Researcher: The target is an integral membrane protein from leotiomyceta, possibly just one domain of it: MSQAHPFFHNTSLALSVFPLLFGVNAMFRPTAHLQALGFPLHDEPTAKKLNLALMRIWSVRNLSVGFLLALIWNTGDERLMAKGLGAGVAMSLTDGFVSRLLTGGGETQHWIFPPVVAVVMAGLYGWFD

The starting design is an 86-residue minibinder: SLLSIAIFLFYFVDYFITFYLQDFINDYNDDDDDDMTIFEFLEKNKGDDEIYYDVIMMIIYNKLFMLFLVSIVKDDDDDKKKKKKQ

Modelled complex:
Amino acid sequence: MSQAHPFFHNTSLALSVFPLLFGVNAMFRPTAHLQALGFPLHDEPTAKKLNLALMRIWSVRNLSVGFLLALIWNTGDERLMAKGLGAGVAMSLTDGFVSRLLTGGGETQHWIFPPVVAVVMAGLYGWFD
Amino acid sequence: SLLSIAIFLFYFVDYFITFYLQDFINDYNDDDDDDMTIFEFLEKNKGDDEIYYDVIMMIIYNKLFMLFLVSIVKDDDDDKKKKKKQ
């Protein structure tokens, strides 16, 4: 392992904390999290229940992804960590598309993370050596 | 092992997808047919684009991302076993 990568390795842990925080917030405060993401609160009971169910599914997925990324960080394997972060980029891009399809917006809130994560991935692969 | 944890997390997510969707379907169906499966719900609502595609999309993309992560961890585990044999 290269000693030149400790910044990128530690930054990858910081990035894995965000799915954990969003997942916890979405699980325990789903209405507040929906509002924070720009989702309209529906008065119609069916649409409200569907949005809550989707938010809780999203929460469980984010908690699982964040937990696995943190475990990968703990192994010290920078190449595997970069690959895991790549899955995170794909997830964040897809979440932005899903947000746009469901609400007509909100993709910017999801699409600001992929460039940052991509730089960290490049660092883990040794591009800045 | 890391692979075992990744596989567990895939099934963990799949369980909760099923759980939260079944809970929604039970509440959505206001008549006394609380035993409707997810498959039966999708067939019944096939013509309702707003509900049908939202439910299918959430099932597919969340499961696919967990499977993708399992695949990444599996490939790494295989590579490490191959290096030990060389």

Where does it sit?

Modeller: Its first and third helices lie across a mostly helical, greasy surface that includes target L50, I57, V60, L68 and M91, with charges at K49, R56, R61 and D95. The structures and binding effects here are all model predictions, and experiments might disagree.

Researcher: Suppose I17M+D54P is introduced into the binder. What happens to binding?

Modeller: It is predicted to improve, and this mutant becomes the baseline. M17 keeps the contact with target I57. D54 only grazes target L50, L54 and L102, whereas P54 rests against L50. Removing a charge beside leucines plausibly helps, though neither substitution is tested alone.

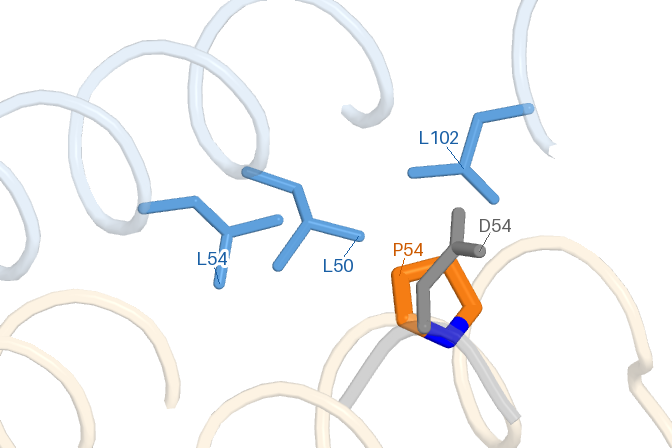
D54P beside target L50, L54 and L102, with the old side chain gray, the new one orange and target residues blue. Each close-up shows one of several predicted models, with close polar atoms joined by dashes; the description keeps to bonds found in a majority of the models.

Researcher: Does F16I+L21A make the binder stick better?

Modeller: No, predicted binding is far worse, with no reliable placement on the target. In the baseline, F16 covers target V60 and L21 meets target I57. Shrinking both may remove too much nonpolar surface from the first helix.

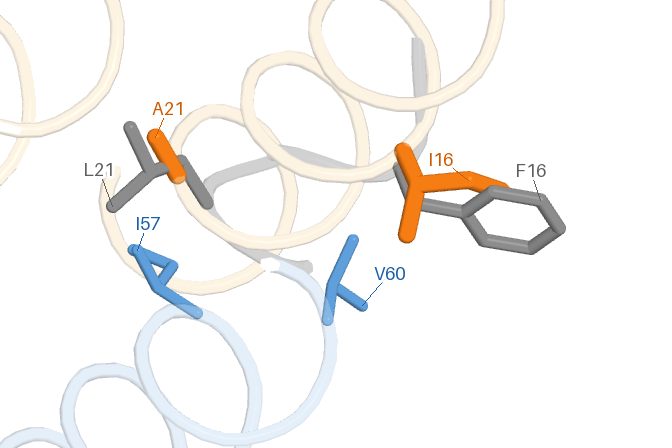
F16I and L21A with target I57 and V60.

Researcher: True or false: L21M+I51E outperforms the baseline.

Modeller: False, it is expected to fall far short, and its position is uncertain. Methionine stays nonpolar but is shaped differently from the leucine against target I57. E51 brings a charge where isoleucine brushes target T46 and L50. Either could be responsible.

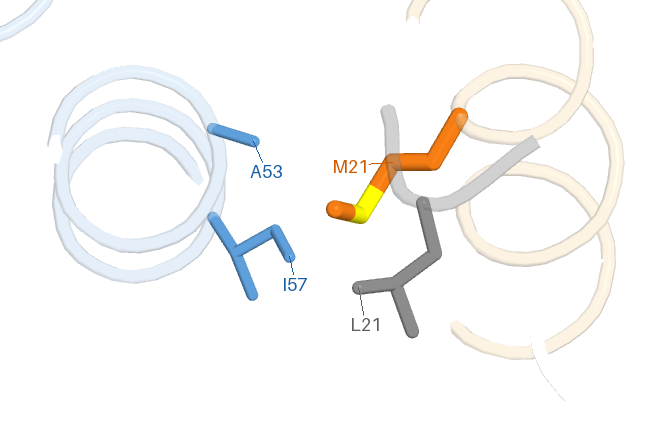
L21M laid onto the earlier design's pose, near target A53 and I57.

Researcher: Would F12Q+F24Q+F65W tighten or loosen the grip?

Modeller: Loosen it greatly, by prediction, leaving no trustworthy arrangement. The glutamines replace rings that cover target V60 and target T46, K49 and L50, probably a poor trade on such greasy patches. Tryptophan also adds bulk where F65 fits among target R61, V65, A87 and M91.

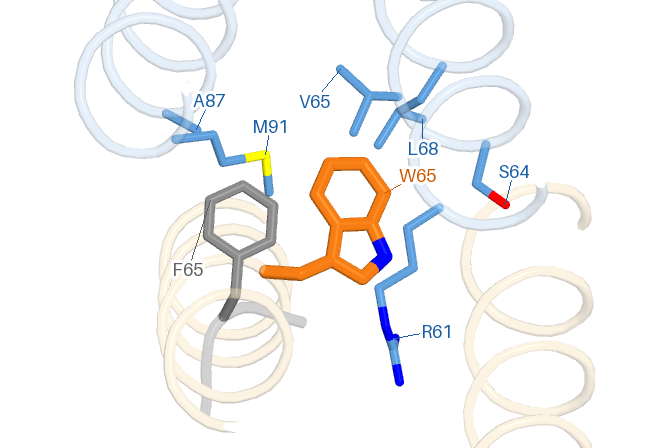
F65W among target R61, S64, V65, L68, A87 and M91.

Researcher: How should P54R+Y61E rank against the baseline?

Modeller: About level in predicted binding, so the baseline stays. R54 exchanges proline's contact with target L50 for one with L54 and a hydrogen bond to N51. E61 gives up tyrosine's hydrogen bonds to target D95 and the M91 backbone. It forms a salt bridge with target R61 but sits near the negative D95, so gains and costs may cancel.

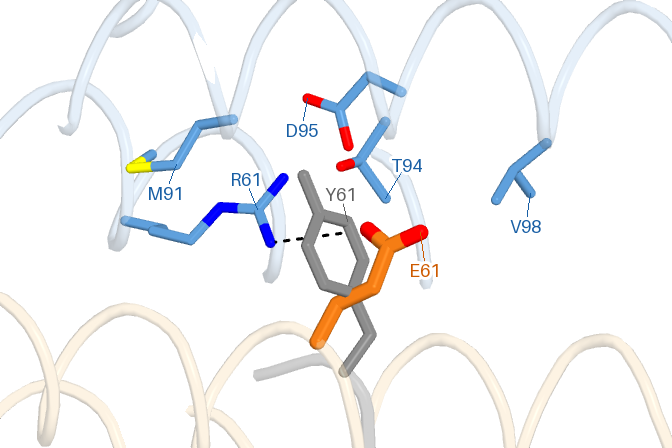
Y61E with target R61, M91, T94, D95 and V98.

Researcher: Suppose we introduce L9F+E50N. What then?

Modeller: Binding probably weakens. F9 touches the same target residues as leucine, S64, F67 and L68, while binder position 50 barely reaches target L50 either way. The ring gains no new partner, but the contacts don't explain the drop.

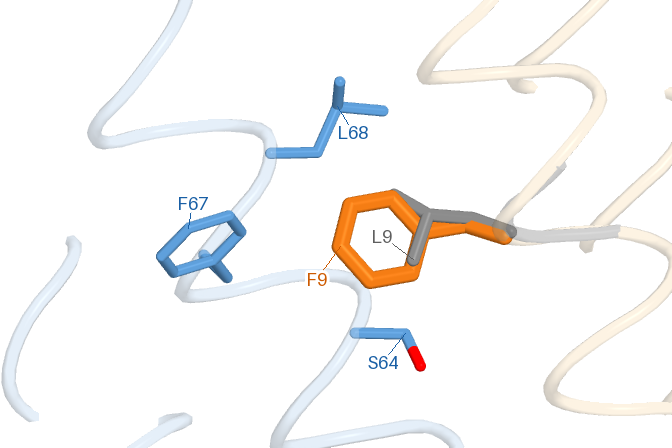
L9F against target S64, F67 and L68.

Researcher: Does M17N+Y20N+P54F improve binding?

Modeller: No, the prediction is much worse. N17 puts a polar amide against target I57. N20 hydrogen-bonds to the target's A53 backbone but loses tyrosine's contacts with M27 and I57. F54 adds target L102, yet that apparently cannot offset the poorer nonpolar cover on I57.

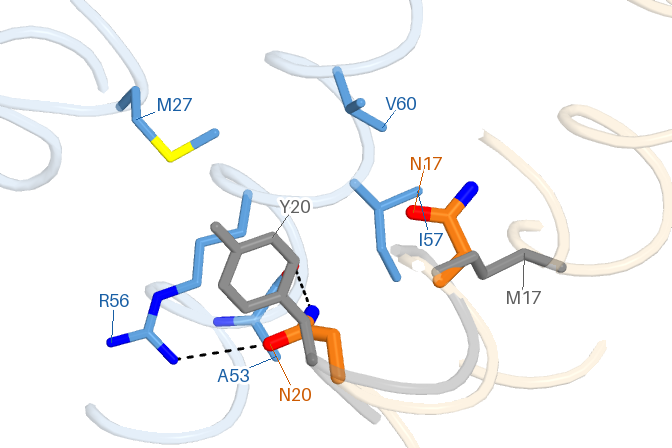
Y20N and M17N with target M27, A53, R56, I57 and V60.

Researcher: True or false: L9Y+Y20R+F65Y beats the baseline.

Modeller: False, it is modelled as far weaker, without a dependable binding mode. Y9 and Y65 bring hydroxyls to largely nonpolar spots, by target F67 and M91 respectively. R20 puts a positive charge where tyrosine lies against target R56. All are plausible liabilities.

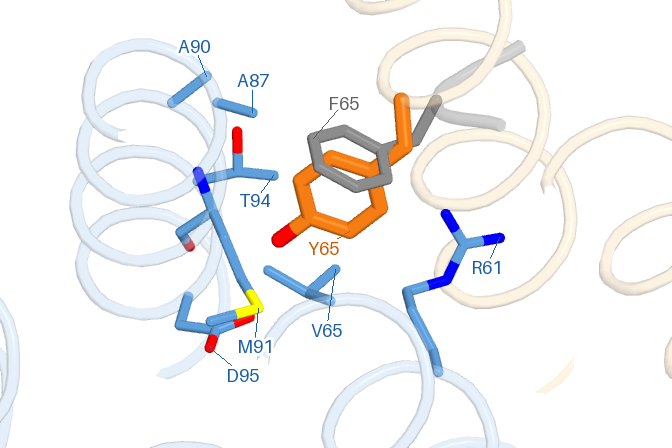
F65Y near target R61, V65, A87, A90, M91, T94 and D95.

Researcher: Would L2M+Y20T+V55G tighten or loosen the hold?

Modeller: Likely loosen it. M2 reaches beyond target I72 to L71, T75 and L80, but T20 loses target M27 and R56, and binder N62 loses its hydrogen bond to target R61. Glycine may also destabilize the third helix. Wider contact at one end doesn't guarantee a better design.

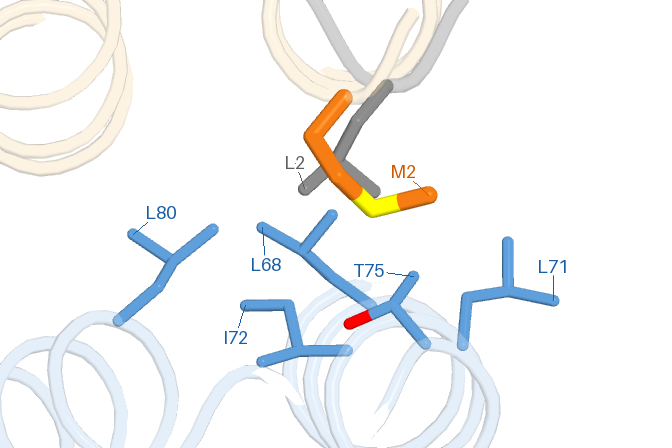
L2M with target L68, L71, I72, T75 and L80.

Researcher: Where does Y61Q+F65I+D79E rank?

Modeller: Above the baseline in predicted binding, and all three substitutions carry forward. Q61 hydrogen-bonds to target R61, T94 and D95, where tyrosine bonds to D95 and the M91 backbone. A neutral amide both donates and accepts, which should suit this mixed-charge cluster. I65 settles on target A90 and M91, leaving phenylalanine's contacts with R61, V65 and A87. Position 79 has no lasting contact either way. The credit can't be divided.

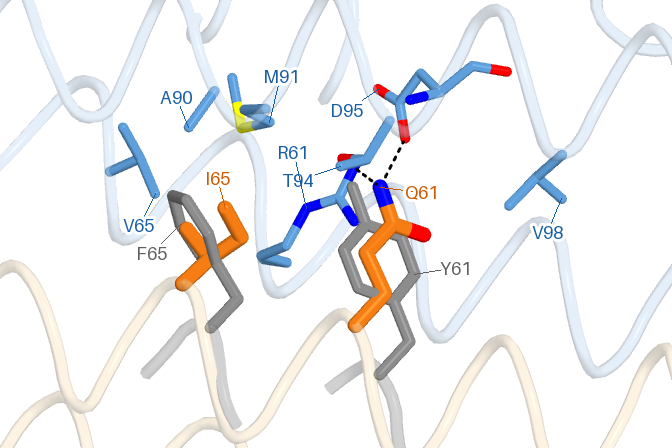
Y61Q and F65I with target R61, V65, A90, M91, T94, D95 and V98.

Researcher: Suppose Y20H+I72G+K80F goes in. What happens?

Modeller: Binding is expected to weaken sharply. H20 keeps target I57 but loses R56, G72 gives up isoleucine's contact with target K83, and F80 forfeits the salt bridge to target D77. Loosening the end of the third helix may account for part of it.

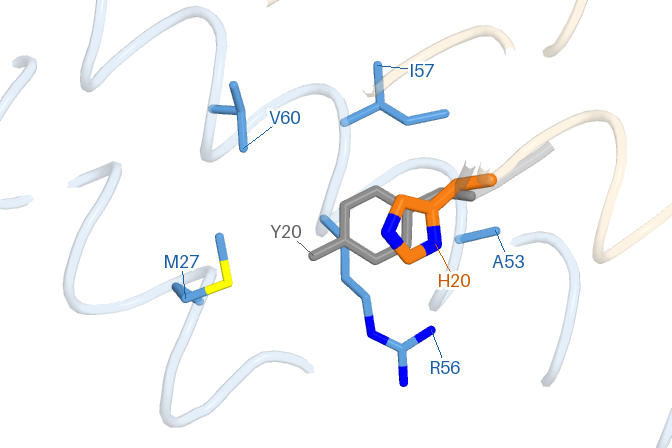
Y20H near target M27, A53, R56, I57 and V60.

Researcher: Does L21Q+Q61E stick any better?

Modeller: No, it is predicted to bind far worse. Q21 scarcely reaches target I57, which leucine sits against. E61 trades glutamine's side-chain hydrogen bonds for a salt bridge to target R61 and a bond to the D95 backbone, while facing D95's like charge. Glutamate appears in an earlier tie, so I suspect L21Q more.

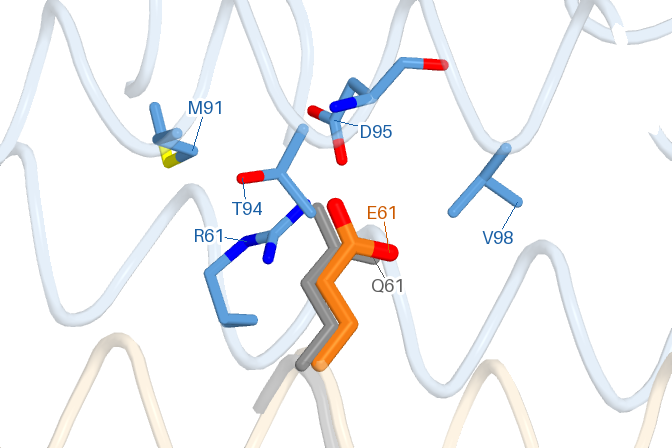
Q61E beside target R61, M91, T94, D95 and V98.

Researcher: True or false: Y20F+Q61Y does better than the baseline.

Modeller: False, it should underperform, according to the prediction. F20 keeps target R56 and I57 and adds M27. Y61 bonds to target D95 and the M91 backbone, but drops the hydrogen bonds to R61 and T94. That loss may outweigh the extra packing.

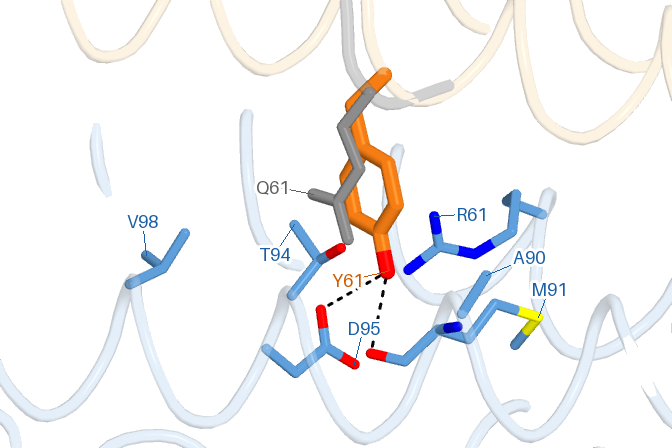
Q61Y with target R61, A90, M91, T94, D95 and V98.

Researcher: Would V13F+Q61Y+I65F tighten or loosen the grip?

Modeller: Loosen it, the model suggests. F13 extends from target R61 to I57 and V60. Y61 hydrogen-bonds to target R61 and D95 but not T94, and F65 returns to target R61, V65 and A87. With three rings around that arginine, binder M58, N62 and L69 each lose a contact, which hints at crowding.

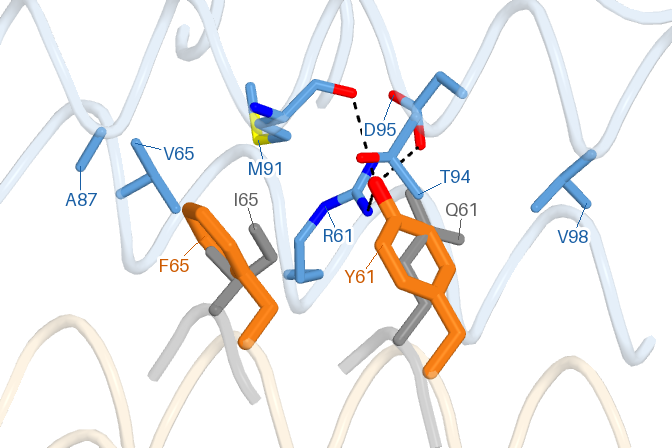
Q61Y and I65F among target R61, V65, A87, M91, T94, D95 and V98.

Researcher: How does L9V+Y20Q+F68L rank?

Modeller: Above the baseline in computed binding, so it takes over. Each smaller side chain keeps its target partners: S64, F67 and L68 for V9, R56 and I57 for Q20, and A87 for binder L68. Binder F16 now also reaches target R56 and I57. Less bulk may let the helices seat better, though no single substitution can claim the gain.

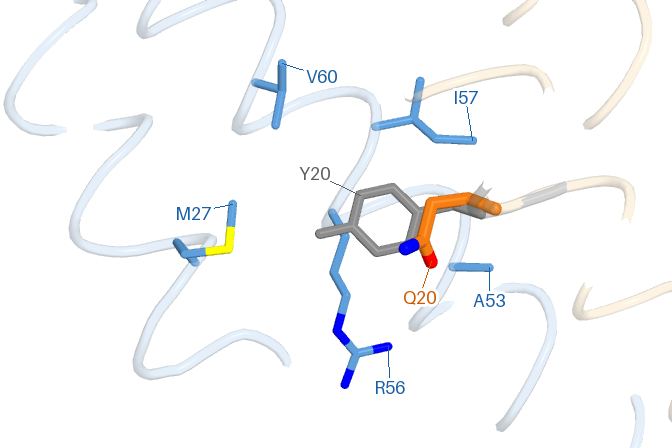
Y20Q with target M27, A53, R56, I57 and V60.

Researcher: Suppose we add Q20Y+L21K+M57V. What happens to binding?

Modeller: It is predicted to fall steeply, and the complex has no convincing geometry. Y20 restores a residue that earlier baselines tolerate. K21, however, puts a charge where leucine meets target I57, and V57 shortens a methionine that spans target V98, L101 and L102. Those two are likelier causes.

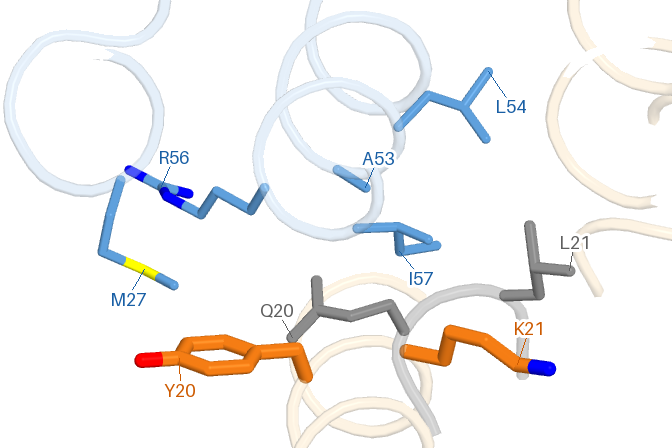
Q20Y and L21K near target M27, A53, L54, R56 and I57.

Researcher: Does Q20N+Y28N+L68F strengthen binding?

Modeller: No, it likely weakens it. N20 and N28 replace packing against target R56 and T46 with hydrogen bonds to them, while binder F68 adds target G86 to A87. Such bonds must compete with water, and may not repay the lost packing.

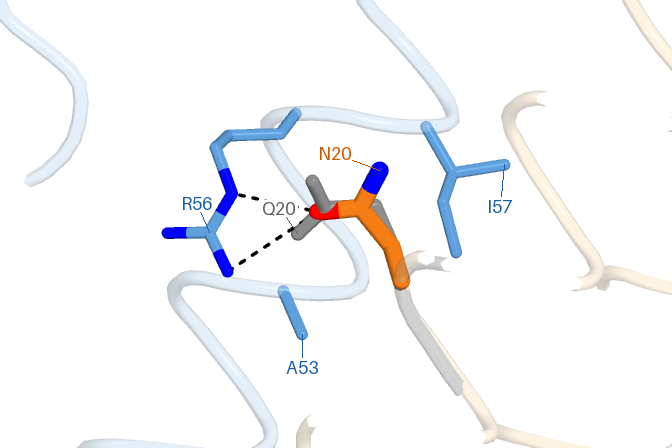
Q20N with target A53, R56 and I57.

Researcher: True or false: S4E+I5V+V9L outperforms the baseline.

Modeller: False, the two are predicted to tie, and the baseline stands. Position 4 makes no stable contact, and V5 still meets target L71. L9 keeps target S64 but loses F67 and L68, while binder A6 and L69 pick up target L68, perhaps compensating.

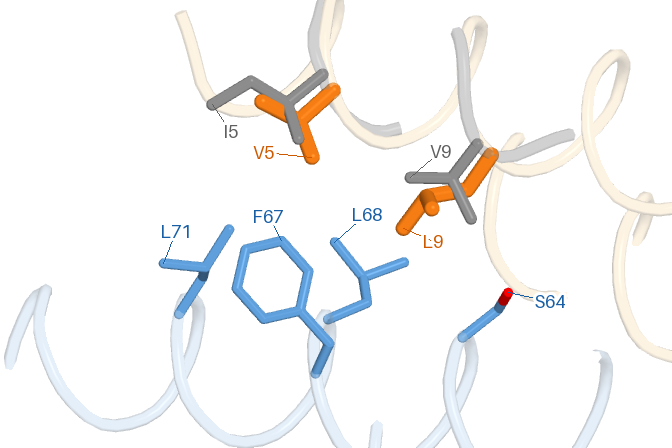
V9L and I5V against target S64, F67, L68 and L71.

Researcher: Would V9L+V55I+Q61E tighten or loosen the grip?

Modeller: Neither, by prediction, so nothing carries forward. L9 again keeps only target S64, and I55 meets target L50 as valine does. E61 again pairs with target R61 while lying near D95. Since glutamate is tolerated here, the large drop with L21Q+Q61E more probably comes from L21Q.

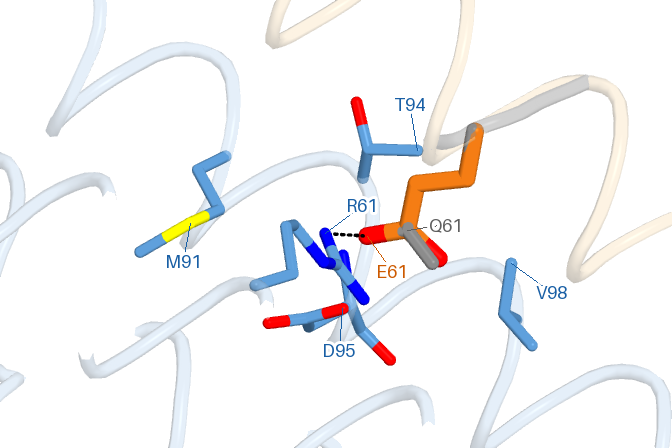
Q61E among target R61, M91, T94, D95 and V98.

Researcher: Which design comes out best overall?

Modeller: The one carrying L9V+I17M+Y20Q+D54P+Y61Q+F65I+F68L+D79E. It is predicted to bind far better than the start, with a confidently modelled interface.

Its sequence is: SLLSIAIFVFYFVDYFMTFQLQDFINDYNDDDDDDMTIFEFLEKNKGDDEIYYPVIMMIIQNKLIMLLLVSIVKDDDDEKKKKKKQ

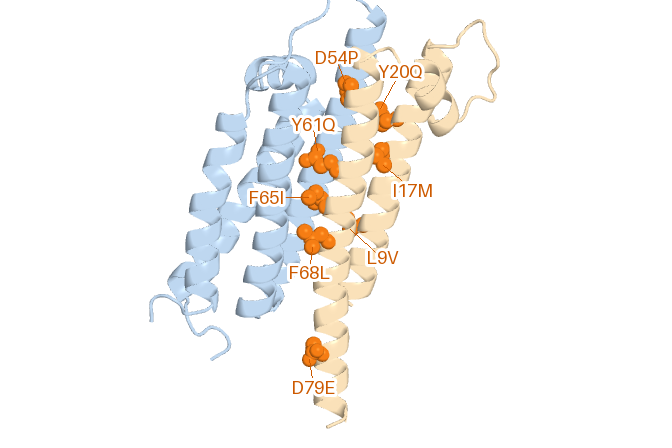
The whole final complex, with the target pale blue, the binder pale orange and side chains that differ from the start as orange spheres.

Researcher: What does this target want from a binder?

Modeller: The predictions favor nonpolar cover along the first helix: F12 and F16 on target V60, M17 and L21 on target I57, and F24 on target L50. Every mutant that replaces L21 fares far worse, though always with other substitutions. Position 9 accepts valine or leucine, and position 20 does best in a design with glutamine lying along target R56 and I57.

On the third helix, they favor M57 against target V98, L101 and L102, and aliphatic residues at 65, 68 and 69 over the patch around target A87 and M91. Position 61 suits a polar partner for target R61, T94 and D95: glutamine, with glutamate tolerated. The best design also keeps N62 bonded to target R61, and salt bridges from D27 to target K49 and from K80 to target D77.

They lean against rings at 9, 61 and 65, polar residues at 17 and 21, short side chains at 20, and glycine in the third helix. These lessons all come from combined substitutions, so the pattern is firmer than any single assignment.